Substitutions in a minibinder against pyridoxamine 5'-phosphate oxidase

The target, pyridoxamine 5'-phosphate oxidase from Desulfuromonas sp.: MNEESLLTAFDNHNGPGVIASSDGKGEVNAAVFGSVRRLDDQHVAMALGEGRTLDNLKVNGRAVYLFYREGKTVLEWQGARLYLDVVRFEDEGGLFASLVAEAEQQAGKMAARMLRCAVVFRIDSVRPLIDFGA

The starting binder, 68 residues long: KTLREYEREFLDKMLEEFEKNGDSEGNKRSFYLFLIFFAQFVDRMRDLDKAGDEEAIEKYFKYIMEDD

A model of the two together, with the target as the first chain:
């Protein structure tokens, strides 16, 4: 499966996924998120609140976003792993405001208030959910 | 106040806001996001409680629950 097909699967995924992060010193974390937005061919963004994921990304800008949806057989499972590098954090501005507004519309004012900043990621590489490799 | 009481208050108000915004049938994406935000709130509160930081718990909760 090529990168374009995997990014199309990302664009069509309208459900939860997992962000894996690390403090860069051996401690890892994984948490569920549902608001990762494609910005362009090379970037995705999300809004984050206070927590281990944001703490990790501020000290170690490497992450993996994993999403999947089960199919009736293993061959029909969909998903991918996006390997991400933090480019910047935005605690104001149009992108952050847009992500907060989306959260408010879809999940309410309390959810929106949890958000502290937008994180913009560069997509370093994309792997299939199941990589049969060579 | 216990973590369960904080969680119950958050859940009750979050559900009220969700229903007030006019999605009486629910949207699958909105339902997933509701669950995800609730889980994130619980995780944050449990981390603050494990650290013994009662002042941070009250500050975080008050900020989220207040209308400004």
């Amino acid at each position: 499966m090529n990168e374009e097909s995997l990014l199309t699967a990302f664009d069509n995924h309208n459900g939860p996924g997992v962000i894996a992060s690390s403090d860069g010193k051996g401690e890892v974390n994984a948490a569920v998120f549902g608001s990762v937005r494609r910005l362009d061919d090379q970037h995705v963004a999300m809004a984050l609140g206070e927590g281990r994921t944001l703490d990790n990304l501020k000290v170690n800008g490497r992450a993996v976003y994993l999403f999947y949806r089960e199919g009736k057989t293993v061959l029909e499972w969909q998903g991918a792993r996006l390997y991400l590098d933090v480019v910047r954090f935005e605690d104001e501005g149009g992108l952050f405001a847009s992500l907060v507004a989306e959260a408010e519309q879809q999940a309410g004012k309390m959810a929106a208030r949890m958000l502290r900043c937008a994180v913009v990621f560069r997509i370093d590489s994309v792997r299939p959910l199941i990589d049969f490799g060579a | 106040k216990t973590l369960r009481e904080y969680e119950r208050e958050f859940l009750d108000k979050m559900l009220e806001e969700f229903e007030k915004n006019g999605d009486s049938e629910g949207n699958k994406r909105s339902f997933y996001l509701f669950l995800i935000f609730f889980a994130q709130f619980v995780d944050r509160m449990r981390d603050l409680d494990k650290a013994g930081d009662e002042e941070a718990i009250e500050k975080y909760f008050k900020y989220i629950m207040e209308d400004d």

The target's site includes a largely helical stretch from Ala103 to Leu115, strand residues Val32, Phe33 and Arg116, a loop around Pro16, and the charged Glu50 and Arg52. Every structure here, and every gain, loss or tie, is computed rather than measured. Each step modifies the working design, the best so far, which is initially the starting binder.

Does F10D sacrifice binding strength? Yes, predicted strength falls sharply. Phe10, in the binder's first helix, rests against target Met110 and Met114, and with aspartate no reliable bound arrangement emerges. A short, charged side chain probably suits these greasy methionines poorly.

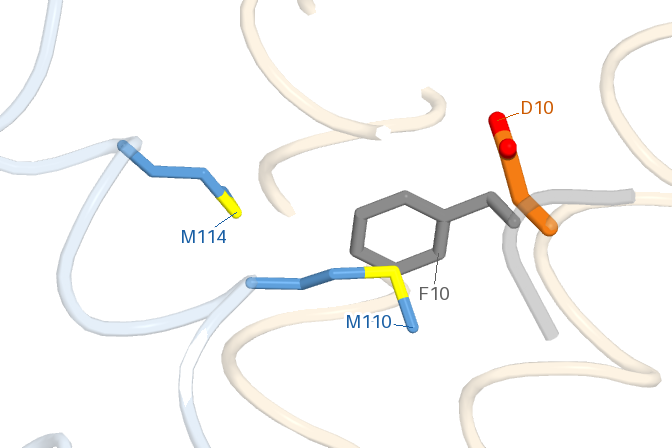
F10D beside target Met110 and Met114, with the old side chain gray, the new one orange and target residues blue. The close-ups each come from a single predicted structure, whose polar contacts are dashed; the discussion ignores those that don't recur across predictions.

Can you tell whether Q40M affects binding? It doesn't appear to in the model. Gln40, in the binder's second helix, hydrogen-bonds to the backbone of target Val32 and touches Phe33. Methionine keeps the Phe33 contact and trades the bond for packing against target Met114, perhaps an even exchange.

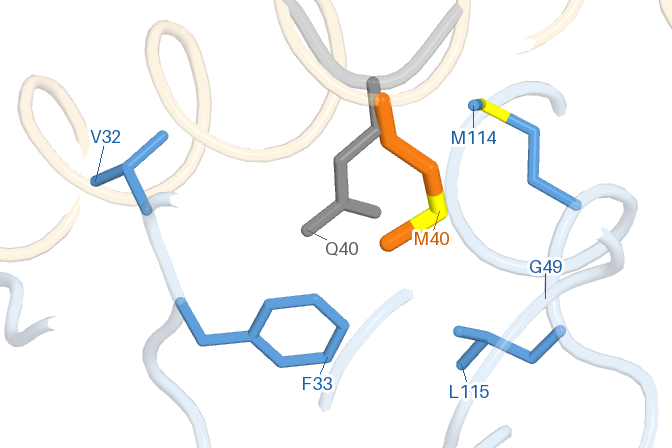
Q40M with target Val32, Phe33 and Met114.

Is the effect of F37Y on affinity positive, negative, or null? Roughly null, by prediction. Binder Phe37 sits among target Ala107, Ala111, Met114 and Leu115. Tyrosine keeps all but Leu115, suggesting that either aromatic ring can serve this nonpolar patch.

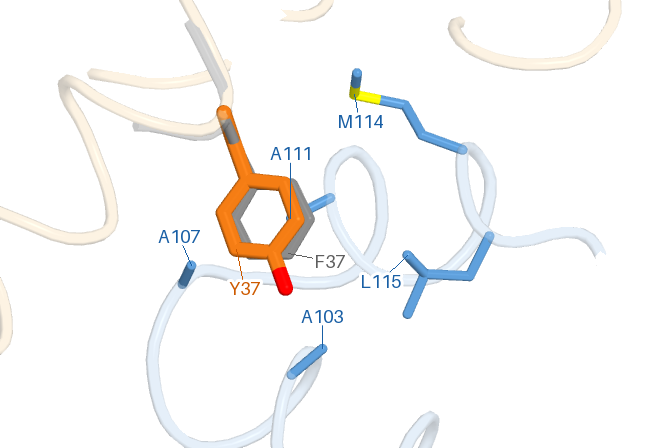
F37Y among target Ala107, Ala111, Met114 and Leu115.

Does M14E + S30Y + M65G cost binding strength? Yes, modelled strength drops. Binder Glu14 still meets target Met110, but Gly65 all but loses it. In a binder loop, Tyr30 exchanges serine's hydrogen bond to the target's Gln106 backbone for one to Gly108, and lies along Gln106 to Gly108. Thinner nonpolar cover over Met110 may be the cost, though no substitution is tested alone.

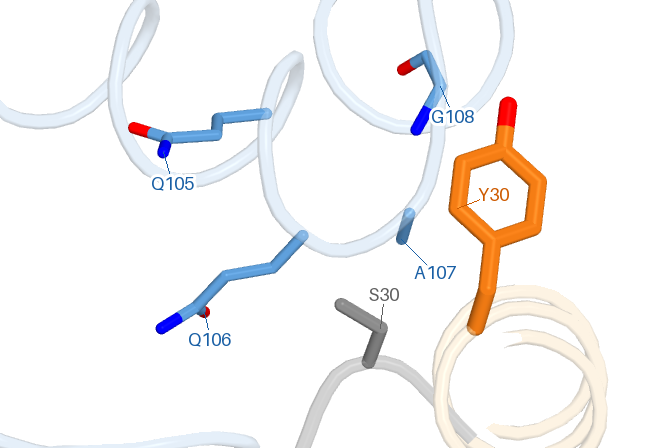
S30Y beside target Gln106, Ala107 and Gly108.

Does I36K affect how the binder binds? It seems to: predicted binding weakens. Binder Ile36 fits against target Pro16, Val32 and Phe33, whereas lysine reaches only Phe33, and binder Gln40 loses its hold nearby. A flexible, charged chain seems a poor replacement for a branched, nonpolar one here.

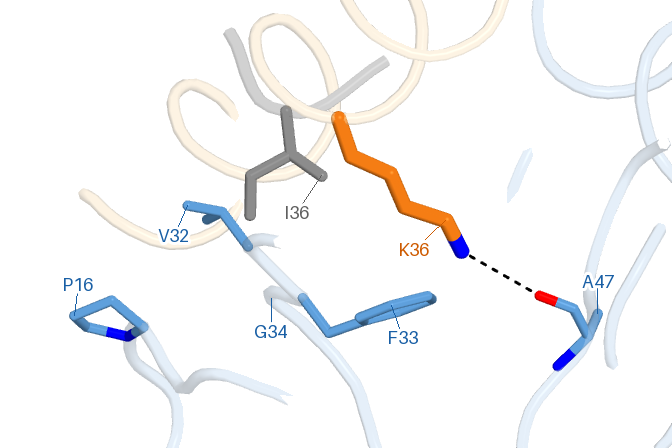
I36K with target Pro16, Val32 and Phe33.

Is F37E positive, negative, or null for affinity? Negative, as computed. Glutamate hydrogen-bonds to the backbone of target Ala111 and touches Met110 and Met114, but gives up Ala107 and Leu115. Since tyrosine is tolerated, the likely trouble is losing the ring and placing a charge in nonpolar surroundings.

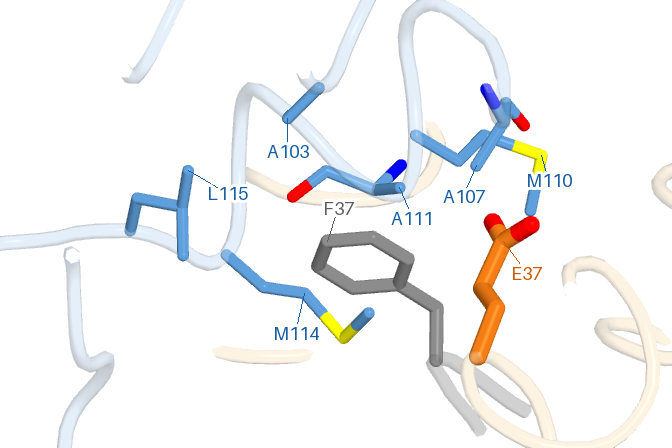
F37E among target Ala107, Met110, Ala111, Met114 and Leu115.

Does D67G sacrifice binding strength? No, predicted strength is about preserved. Either residue in the binder's tail only grazes target Arg113, whose hydrogen bond to the binder backbone shifts from Glu66 to Met65. The side chain appears to contribute little here.

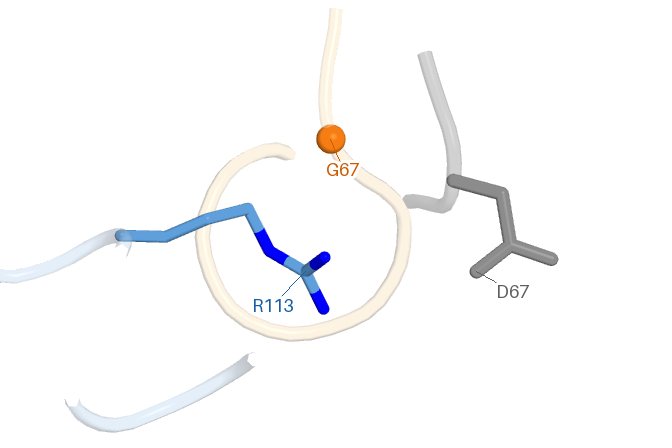
D67G near target Arg113.

Can you tell whether D68E alters binding? It doesn't appear to, by prediction. The binder's terminal aspartate merely brushes target Arg113, and glutamate finds no lasting partner. The starting binder remains the working design.

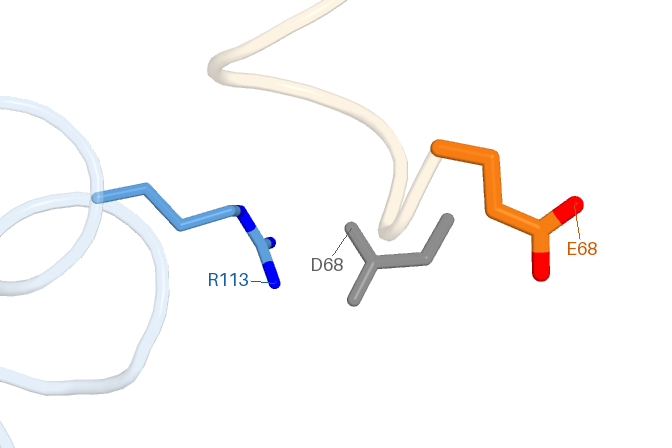
D68E near target Arg113.

Is the effect of Y63E on affinity positive, negative, or null? Positive in the model, and this becomes the working design. Tyr63, in the binder's third helix, leans on target Arg113 and Arg116. Glutamate instead forms a salt bridge with Arg116, which plausibly outweighs its closeness to the like-charged target Glu50.

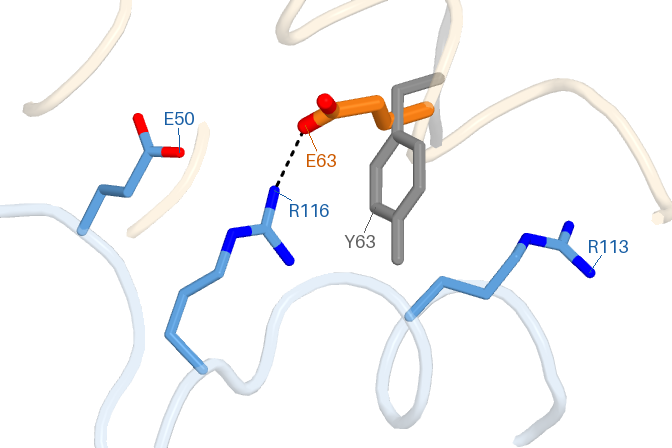
Y63E with target Glu50, Arg113 and Arg116.

Does L33N sacrifice binding strength? No, predicted strength improves, and the substitution is carried forward. Binder Leu33 lies against target Gly34 and Gln106, while asparagine hydrogen-bonds to Gln106. Pairing amide with amide may suit this polar spot. Binder Phe37 and Phe41 also regain contacts lost in the previous step, with target Leu115 and Met114 respectively.

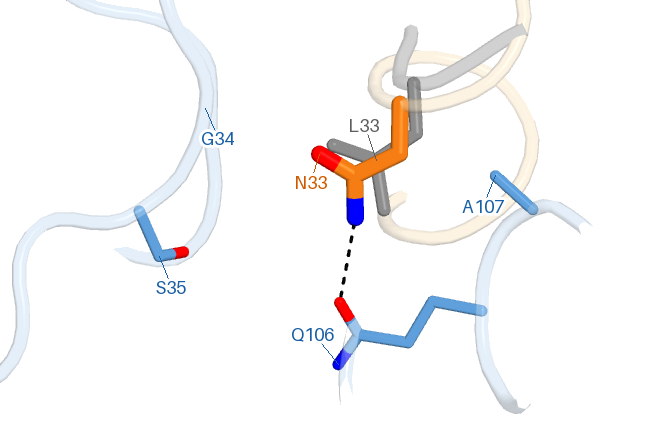
L33N beside target Gly34 and Gln106.

Does I36T + K62N + E66K affect binding? It seems to: modelled binding weakens, so the working design stands. Binder Thr36 keeps target Val32 and Phe33 but swaps Pro16 for Gly34. Binder position 62 has no lasting contact either way, and position 66 keeps its backbone bond to target Arg113. Losing isoleucine is a reasonable suspect, given I36K, but the salt bridge from binder Asp67 to Arg113 also disappears.

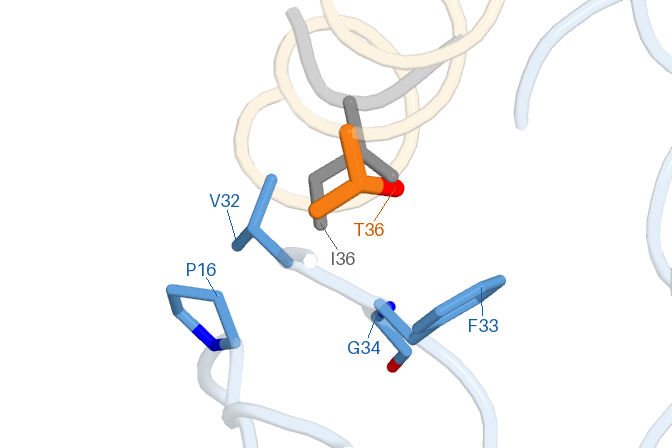
I36T with target Pro16, Val32, Phe33 and Gly34.

Is K20S + R44Y + E66K positive, negative, or null for affinity? Positive, by prediction, and all three join the working design. Binder Tyr44 rests on target Glu50 without arginine's salt bridge, position 20 stays off the target, and Lys66 retains the backbone bond to target Arg113. Elsewhere, binder Phe18 now meets target Ala107, and binder Ser30 forms a backbone-to-backbone hydrogen bond with target Gln106. The gain may come from this resettling, and no single substitution can be credited.

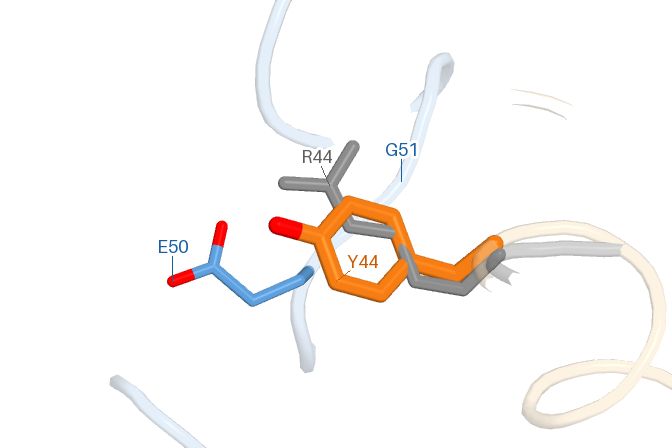
R44Y beside target Glu50 and Gly51.

Does F18N give up binding strength? Yes, computed strength declines. Phe18, in the binder's first helix, contacts target Ala107, which asparagine scarcely reaches. Binder Arg29 and Ser30 also lose hydrogen bonds to the target backbone from Glu104 to Gln106, so the ring may help seat their loop.

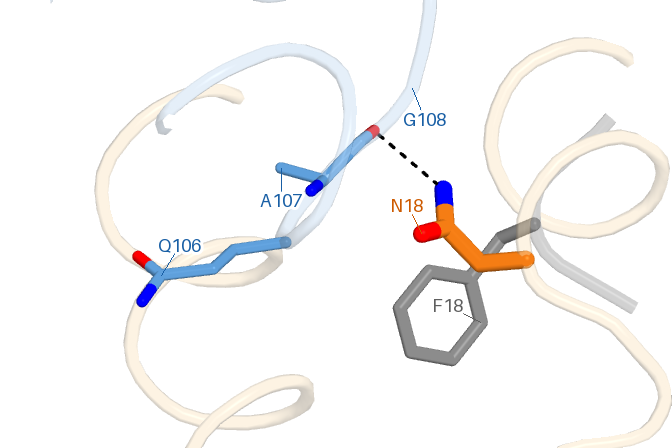
F18N near target Gln106, Ala107 and Gly108.

Can you tell whether F18M affects binding? It seems to: predicted binding weakens. Methionine makes no lasting target contact, and the same loop bonds vanish, although binder Asp68 gains a salt bridge with target Lys109. Being nonpolar is apparently not enough to replace the ring.

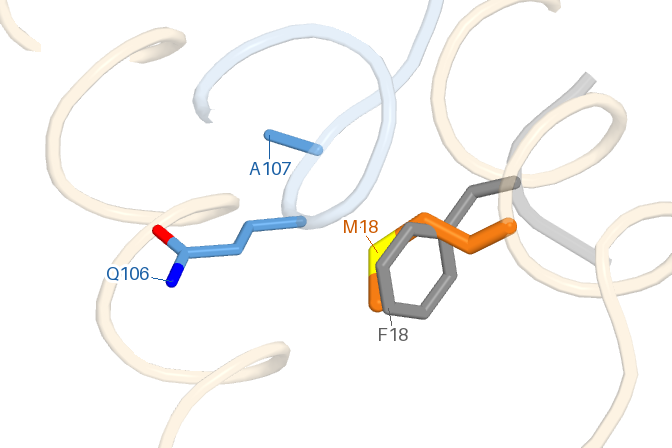
F18M near target Gln106 and Ala107.

Is the effect of F18M + D23L + S24P on affinity positive, negative, or null? Negative in the model. Binder Met18 only skims target Ala107, binder Leu23 hardly reaches target Gln105 and Gln106, and binder Pro24, like serine, stays clear. The loop bonds are lost again, as with F18M alone, so the added substitutions bring no rescue.

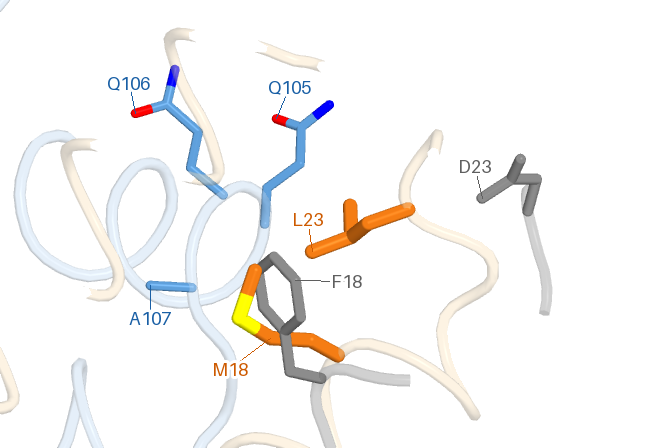
F18M + D23L with target Gln105, Gln106 and Ala107.

Does Y32E sacrifice binding strength? No, predicted strength is about the same, and the working design is unchanged. Binder Tyr32 hydrogen-bonds to target Asn14 and the Gly15 backbone and lies against Gly15 and Pro16, while glutamate keeps only Pro16. Binder Phe18 also loses target Ala107. The contacts do not explain why this costs so little.

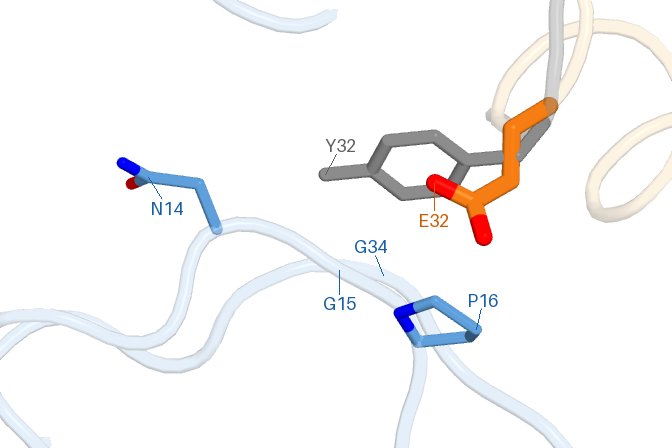
Y32E beside target Asn14, Gly15 and Pro16.

Does D23L by itself affect binding? It seems to: computed binding weakens. Asp23, in a binder loop, has no stable target partner, and leucine only brushes target Gln105 and Gln106. The harm may be indirect, since binder Glu17, Phe18 and Arg29 lose contacts with target Gly108, Ala107 and Glu104 respectively.

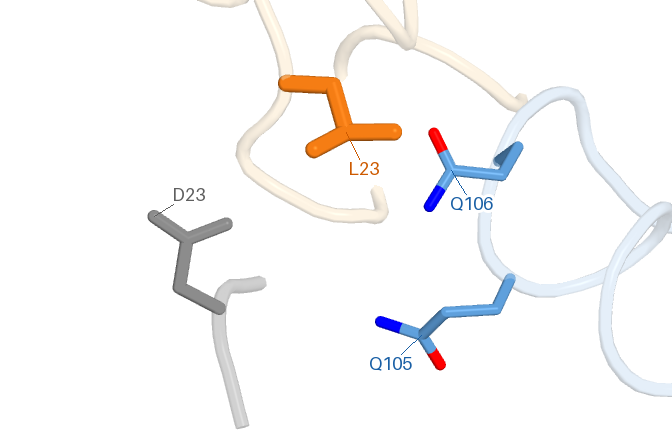
D23L near target Gln105 and Gln106, with the old binder laid onto the new pose.

The best design overall carries K20S + L33N + R44Y + Y63E + E66K and is predicted to bind far better than the start, with a confidently modelled interface: KTLREYEREFLDKMLEEFESNGDSEGNKRSFYNFLIFFAQFVDYMRDLDKAGDEEAIEKYFKEIMKDD

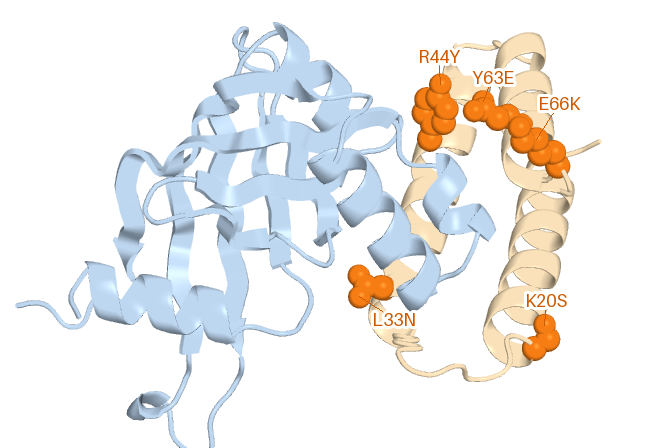
The whole final complex, with the target pale blue, the binder pale orange and side chains that differ from the start as orange spheres.

The predictions favor nonpolar cover over the target's Ala107, Met110 and Met114, with Phe10 and an aromatic ring at position 37 in the binder, and they favor binder Ile36 against target Val32 and Phe33. Around that core they prefer matched polar partners: binder Asn33 for target Gln106, and binder Glu63 for target Arg116. They also favor keeping binder Phe18 and Asp23, possibly to hold the binder loop against the target backbone at Glu104 to Gln106. Binder Ser20, Tyr44 and Lys66 are supported only as a group, while positions 32, 40, 67 and 68 tolerate the substitutions tried. Above all, the predictions argue against charged side chains at binder positions 10, 36 and 37.